# Substitutions in an antibody Fv designed against ferrous iron transport protein A

The target is ferrous iron transport protein A from Verrucomicrobiales: MPPALADHRDSGNAMTLNQVKAGCDVQIRVLSGPSCDRLRDLGFCEELRIRKISDGRNLICSICGTRMAISRELADQVFVCPVG

The starting Fv, numbered sequentially along each chain, is: VH: EVKLHQSGAELVNPGASVKISCKAPGYTLTDVTIEWVKQRPGHGLEWIGEIDPGSGDINYNEKFKDKATFTADTSSNTAYMQLSSLTSDDSAVYYCAKDSILYWGQGTTVTVSS VL: DIELTQSPSSMYASLGERVTITCKASQDIKKHLNWFQQKPGKSPKTLIYHANLLQDGVPSRFSGSGSGQDYSLIISSLEFEDMGIYYCLQDYGDAYTFGGGTKLELK

Backbone model:
Amino acid sequence: MPPALADHRDSGNAMTLNQVKAGCDVQIRVLSGPSCDRLRDLGFCEELRIRKISDGRNLICSICGTRMAISRELADQVFVCPVG
Amino acid sequence: EVKLHQSGAELVNPGASVKISCKAPGYTLTDVTIEWVKQRPGHGLEWIGEIDPGSGDINYNEKFKDKATFTADTSSNTAYMQLSSLTSDDSAVYYCAKDSILYWGQGTTVTVSS
Amino acid sequence: DIELTQSPSSMYASLGERVTITCKASQDIKKHLNWFQQKPGKSPKTLIYHANLLQDGVPSRFSGSGSGQDYSLIISSLEFEDMGIYYCLQDYGDAYTFGGGTKLELK
Repeated sequence: MPPALADHRDSGNAMTLNQVKAGCDVQIRVLSGPSCDRLRDLGFCEELRIRKISDGRNLICSICGTRMAISRELADQVFVCPVG
Repeated sequence: EVKLHQSGAELVNPGASVKISCKAPGYTLTDVTIEWVKQRPGHGLEWIGEIDPGSGDINYNEKFKDKATFTADTSSNTAYMQLSSLTSDDSAVYYCAKDSILYWGQGTTVTVSS
Repeated sequence: DIELTQSPSSMYASLGERVTITCKASQDIKKHLNWFQQKPGKSPKTLIYHANLLQDGVPSRFSGSGSGQDYSLIISSLEFEDMGIYYCLQDYGDAYTFGGGTKLELK
């Protein structure tokens, strides 16, 4: 259901950034894990919309028009919902 | 379905080199990460490494760092793997894949004559 | 390198049977495990990614489960087209590694 994926803070719909397919726009629902402070220093925060660009040993995403590479371990601590 | 298209089969002499191409129609190469995989009967599957053409980062499996060389041509939207100093142990099917091996190419058979 | 041990190496099953294939990692891989199928003479086809997410176009009779070091691929009701070899793959470590494969044959 597109609206449930875009507009709801349903924990049943939240996935980690690693679980989302590349090419999708997502909205950050929560940061959870031991590296949350590091993620916030990199610019990740709740409600921010980002685009997942590619998967590999590093996950590449776009934050406010800037490409950023993060480790798979950090990406496991970013919980998102797909947008659109 | 996502389709990665690889170059055709190669029959080559020992000591030679080959260059296998991989195209991802419908994708901008700078927005994908390309992985390379070797498959031999009786030896299973082996990850050779990956290339991120957008950043230029290349990661080789240590086992293959002196065997394989990855390149990418973003203007032709094509990734390449060159295999050097070929021996019979290099005879295999080679696959390209993308996005942490979620999508597979059709494979390229390399046969090194003995 | 992270070692993946698949079980069984081969099996026979009947149409309609529930089939379970397991993959054990040598360390916690945080659900970074994929399953793929390969039929003779064909390229591999990814079925499951991130332990339990179904790849597009894959029938819903396939599912995955597990966490930590222990993972399973489940076919809820075997169909004739499901014969082939199944592999697990981890993409957590510095080098990606594959399980040894499980050959599934019709009884």

All structures and outcomes here come from model predictions, and none is an experimental measurement.

## Heavy-chain CDR-H3 and CDR-H2

The first trial makes heavy-chain L102->W in the starting design, our initial template, and predicted binding is greatly reduced. In the template, this CDR-H3 leucine rests against target K21. The tryptophan variant cannot be placed reliably on the target, so there are no new contacts to inspect. The bulky indole may not fit the space beside the lysine. Leucine stays.

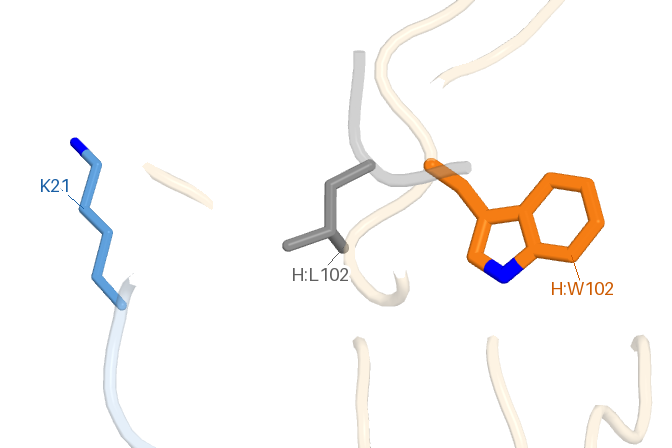
Heavy-chain L102->W beside target K21, with the old side chain in gray, the new one in orange and the target in blue. These views use one predicted model apiece and draw its polar contacts as dashes; the discussion ignores those that don't recur across predictions.

Heavy-chain E50->D, in CDR-H2, leaves predicted binding essentially unchanged. The glutamate lies against target G56 and R57 and hydrogen-bonds to the R57 backbone. The shorter aspartate still touches R57, but gives up G56 and trades the backbone bond for a salt bridge. Nearby, heavy-chain D31 gains a backbone hydrogen bond to target S54, while heavy-chain T33 and S100 lose their bonds to the target backbone. These exchanges seem to cancel, and the template keeps E50.

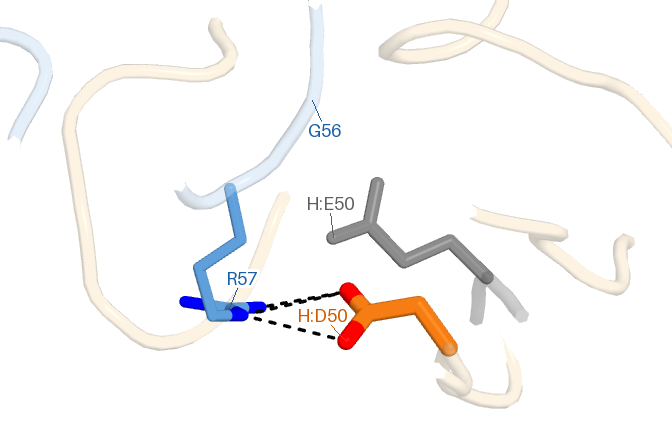
Heavy-chain E50->D with target G56 and R57.

Next comes heavy-chain N59->M, also in CDR-H2, which is predicted to be beneficial. Asparagine both touches and hydrogen-bonds to target R57, and methionine keeps only the packing. A flexible, nonpolar side chain can suit the aliphatic stem of an arginine, but other things move too. Heavy-chain S100 gains a backbone-to-backbone hydrogen bond with target D55, heavy-chain T33 loses its bond to that backbone, and light-chain H50 leaves target N18. The gain may therefore come partly from a shift in how the Fv sits. M59 joins the template.

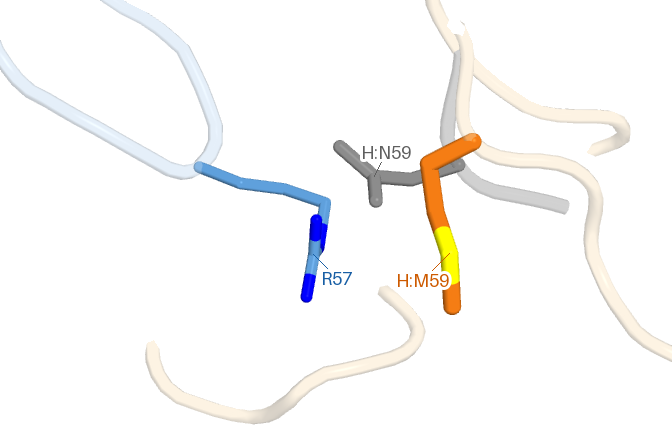
Heavy-chain N59->M next to target R57.

## The light chain around target K21

With light-chain D56->E, predicted binding is about the same. The CDR-L2 aspartate forms a salt bridge with target K21, whereas the longer glutamate only grazes that lysine. Since the bridge goes at no clear cost, it probably contributes little by itself, as is common for exposed ion pairs. The template retains D56.

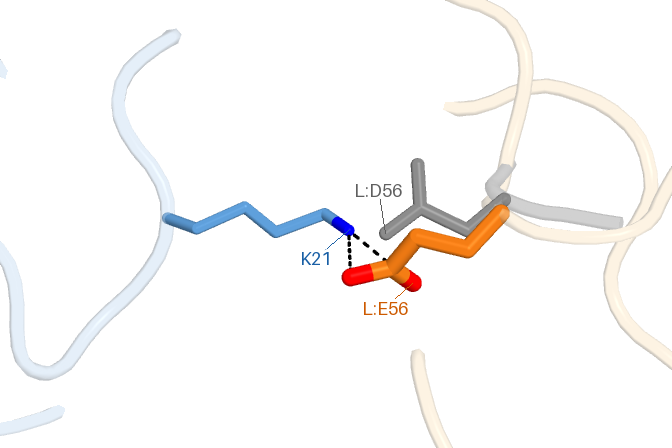
Light-chain D56->E near target K21.

The framework substitution light-chain Y49->F is predicted to be strongly deleterious. The tyrosine sits against target K21, and the phenylalanine variant yields no trustworthy complex. Only a hydroxyl is removed, and no hydrogen bond from it to the target is seen, so the contacts do not explain an effect this large. The substitution is dropped.

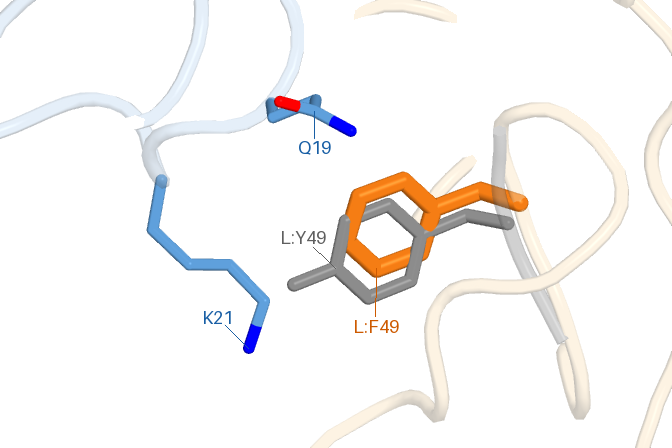
Light-chain Y49->F, overlaid on the earlier design's pose, with target Q19 and K21.

## The CDR3 loops and the adjoining framework

Predicted binding is improved by light-chain G93->I, in CDR-L3. Neither glycine nor isoleucine makes a lasting contact with the target, but the neighbors change. Light-chain D91 gains a backbone hydrogen bond to target R72, and light-chain Y92 comes to rest against the same arginine. Meanwhile, light-chain D94 loses its salt bridge to target R57.

A beta-branched residue allows far fewer backbone conformations than glycine, so I93 plausibly holds the loop in a shape that suits R72. It is carried into the template.

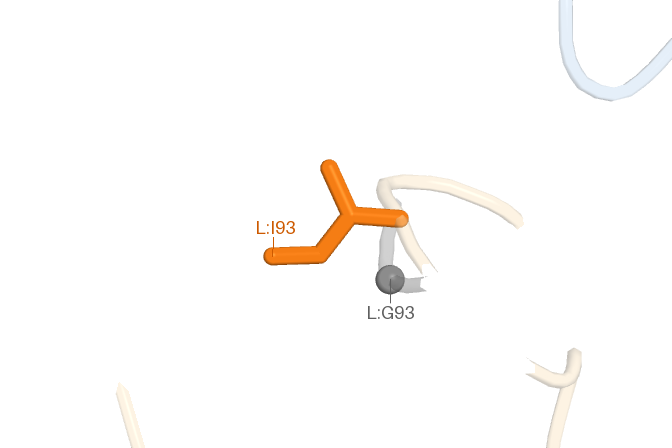
Light-chain G93->I, with no target residue close enough to be drawn.

Heavy-chain D99->R makes predicted binding much weaker. This CDR-H3 aspartate only brushes target A22, S54 and D55, yet with arginine the model cannot settle on a binding mode. Those faint contacts say little about why. The aspartate may support the loop's shape, or its charge may suit a surface bearing K21 and R72. D99 remains.

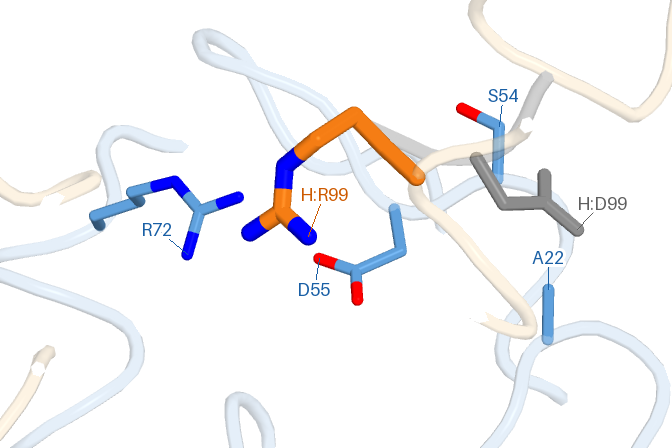
Heavy-chain D99->R with target A22, S54, D55 and R72.

The next trial combines light-chain Y49->W with light-chain D94->N, and predicted binding is stronger. Where tyrosine meets only target K21, tryptophan spreads across Q19, V20 and K21. In CDR-L3, D94 has only marginal contact with target R57 by this stage, while N94 makes a backbone hydrogen bond to it.

Either substitution could account for the gain, since neither is tried alone. Tryptophan also lacks a hydroxyl, so the phenylalanine result cannot mean that this group is indispensable. Position 49 may instead prefer an aromatic side chain with extra reach or a polar edge. Both substitutions enter the template.

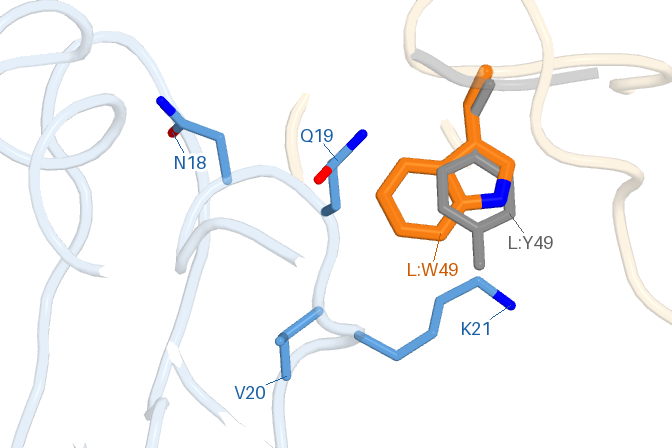
Light-chain Y49->W with target N18, Q19, V20 and K21.

Light-chain Y96->F is predicted to be neutral. The CDR-L3 tyrosine hydrogen-bonds to the backbone of target G56 and R57 and lies against R57. Phenylalanine loses those bonds but presses against both residues, and light-chain Y92 picks up a hydrogen bond to target E73. The ring may be enough here, or the new contacts may offset the lost ones. The template stays with Y96.

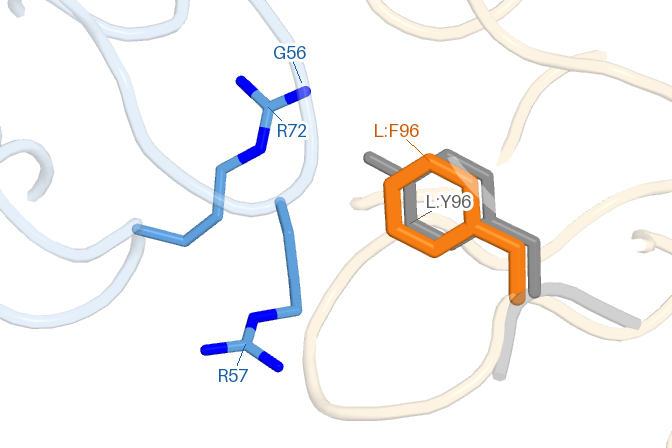
Light-chain Y96->F with target G56, R57 and R72.

## Charged contacts at target K21 and R67

Predicted binding holds steady with light-chain Q55->E, in CDR-L2. The glutamine's hydrogen bond to target K21 becomes a salt bridge, but light-chain D56 loses its own bridge to that lysine. The new acid appears simply to take over from its neighbor, so Q55 is kept.

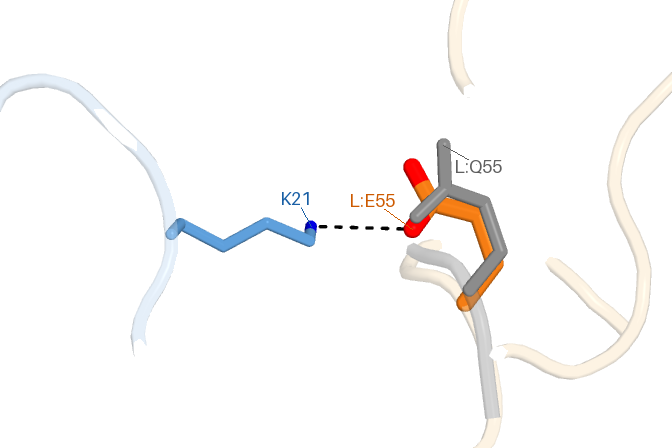
Light-chain Q55->E beside target K21.

Pairing heavy-chain D31->S with light-chain D56->R sharply reduces predicted binding. In the template, D31 in CDR-H1 touches target I53 and forms a salt bridge with R67, while D56 pairs with target K21. The variant has no dependable docked structure.

Serine cannot form the bridge to R67, and arginine would bring a positive charge near K21. The neutral D56->E trial keeps the negative charge, so it does not tell us whether a reversal is tolerated. Either substitution or both could be responsible, and neither is adopted.

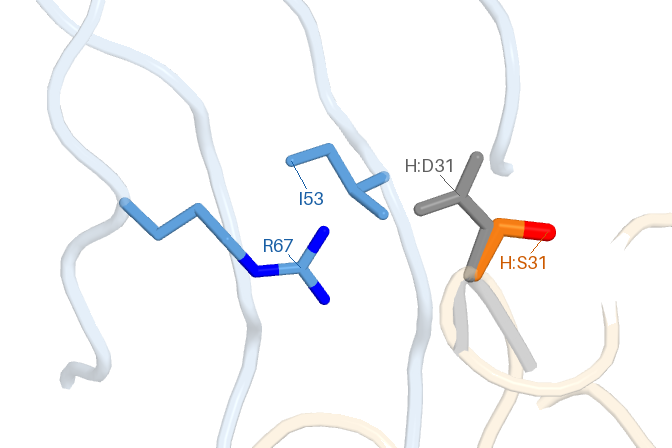
Heavy-chain D31->S, superimposed on the earlier design's pose, with target I53 and R67.

## The target's D55 to R57 segment

Heavy-chain M59->Q produces no real change in predicted binding. Methionine lies along target R57, while glutamine hardly reaches it, and light-chain Y92 again gains a hydrogen bond to target E73. This cautions against crediting the earlier N59->M gain to hydrophobic packing alone. Both longer, flexible side chains seem acceptable here, and M59 stays in the template.

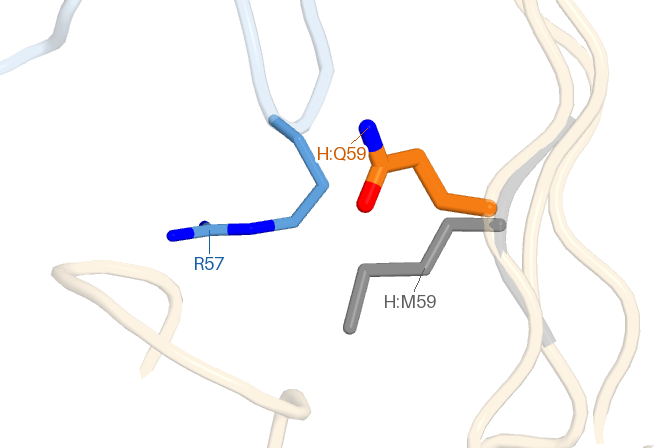
Heavy-chain M59->Q next to target R57.

For light-chain N94->F, predicted binding is far weaker. The backbone hydrogen bond from N94 to target R57 gives way to contact through the phenyl ring. R57 gains salt bridges with heavy-chain E50 and D57, but light-chain Y96 loses both its packing against R57 and its bond to the R57 backbone.

The ring probably displaces the arginine from its seat between the chains, and the added salt bridges do not make up for that. Y96->F gives up hydrogen bonds without penalty, which suggests that the lost packing or the altered geometry matters more. N94 is retained.

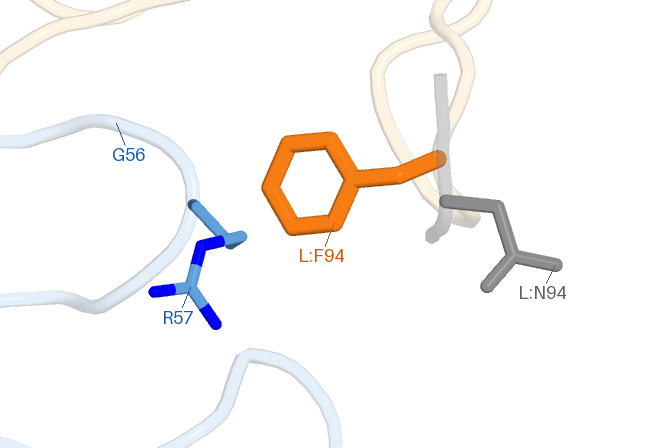
Light-chain N94->F with target G56 and R57.

Together, heavy-chain E50->R and heavy-chain M59->D are predicted to be highly deleterious. Both original residues contact target R57, with E50 also touching G56 and bonding to the R57 backbone. No credible complex emerges for the variant. Arginine at 50 could repel R57, and aspartate at 59 replaces a long neutral side chain with a short charged one. The two effects cannot be separated, and the template is left as it is.

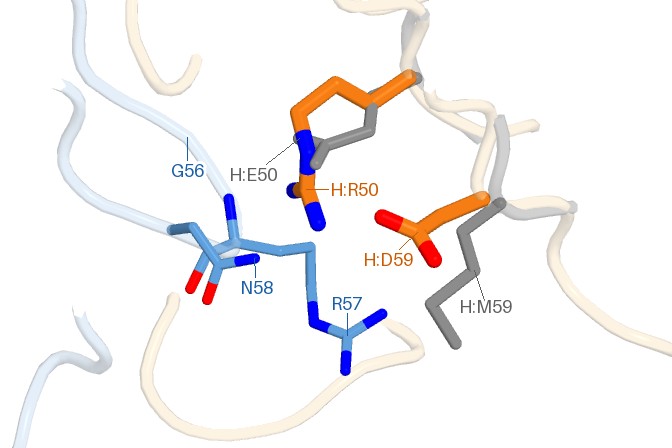
Heavy-chain E50->R and M59->D, laid over the earlier design's pose, with target G56, R57 and N58.

Heavy-chain D99->V lowers predicted binding severely. The aspartate's light contacts with target A22, S54 and D55 again offer little explanation, and the valine variant's placement is too uncertain to interpret. Because small, neutral valine also does badly, bulk or positive charge alone is unlikely to explain the arginine result. Losing the aspartate is the common factor, perhaps because it organizes CDR-H3. D99 stays.

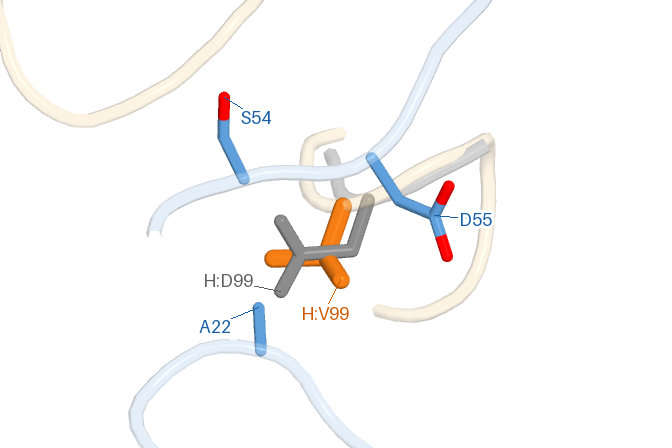
Heavy-chain D99->V, shown on the earlier design's pose, with target A22, S54 and D55.

## What the target wants from a binder

The best design carries heavy-chain N59->M and light-chain Y49->W, G93->I and D94->N. Its interface is modelled with confidence, and its predicted binding is much stronger than that of the starting Fv.

Its sequence is: VH: EVKLHQSGAELVNPGASVKISCKAPGYTLTDVTIEWVKQRPGHGLEWIGEIDPGSGDIMYNEKFKDKATFTADTSSNTAYMQLSSLTSDDSAVYYCAKDSILYWGQGTTVTVSS VL: DIELTQSPSSMYASLGERVTITCKASQDIKKHLNWFQQKPGKSPKTLIWHANLLQDGVPSRFSGSGSGQDYSLIISSLEFEDMGIYYCLQDYINAYTFGGGTKLELK

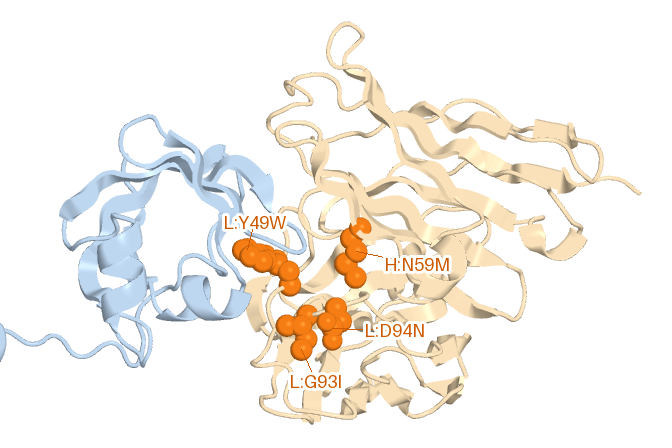
The final complex, with the target in pale blue, the binder in pale orange and the side chains that differ from the start as orange spheres.

Around target G56 and R57, the predictions favor an acid at heavy-chain 50, methionine or glutamine at heavy-chain 59, a small polar residue at light-chain 94 and an aromatic ring at light-chain 96. Along target Q19 to K21, they favor leucine at heavy-chain 102 and tryptophan at light-chain 49, though the latter is tested only together with N94.

Target R72 is held by heavy-chain S100 and light-chain H32, D91 and Y92, apparently helped indirectly by light-chain I93. Heavy-chain D31 supplies the acid for target R67, and heavy-chain D99 is worth preserving despite its slight contact.

The predictions disfavor tryptophan at heavy-chain 102, phenylalanine at light-chain 49 or 94, and arginine or valine at heavy-chain 99. Swapping an acid for arginine near target K21 or R57 also looks risky, although that evidence comes only from paired substitutions. None of the trials that add or relocate a salt bridge improves predicted binding, so close fit and loop shape look like the more promising things to adjust.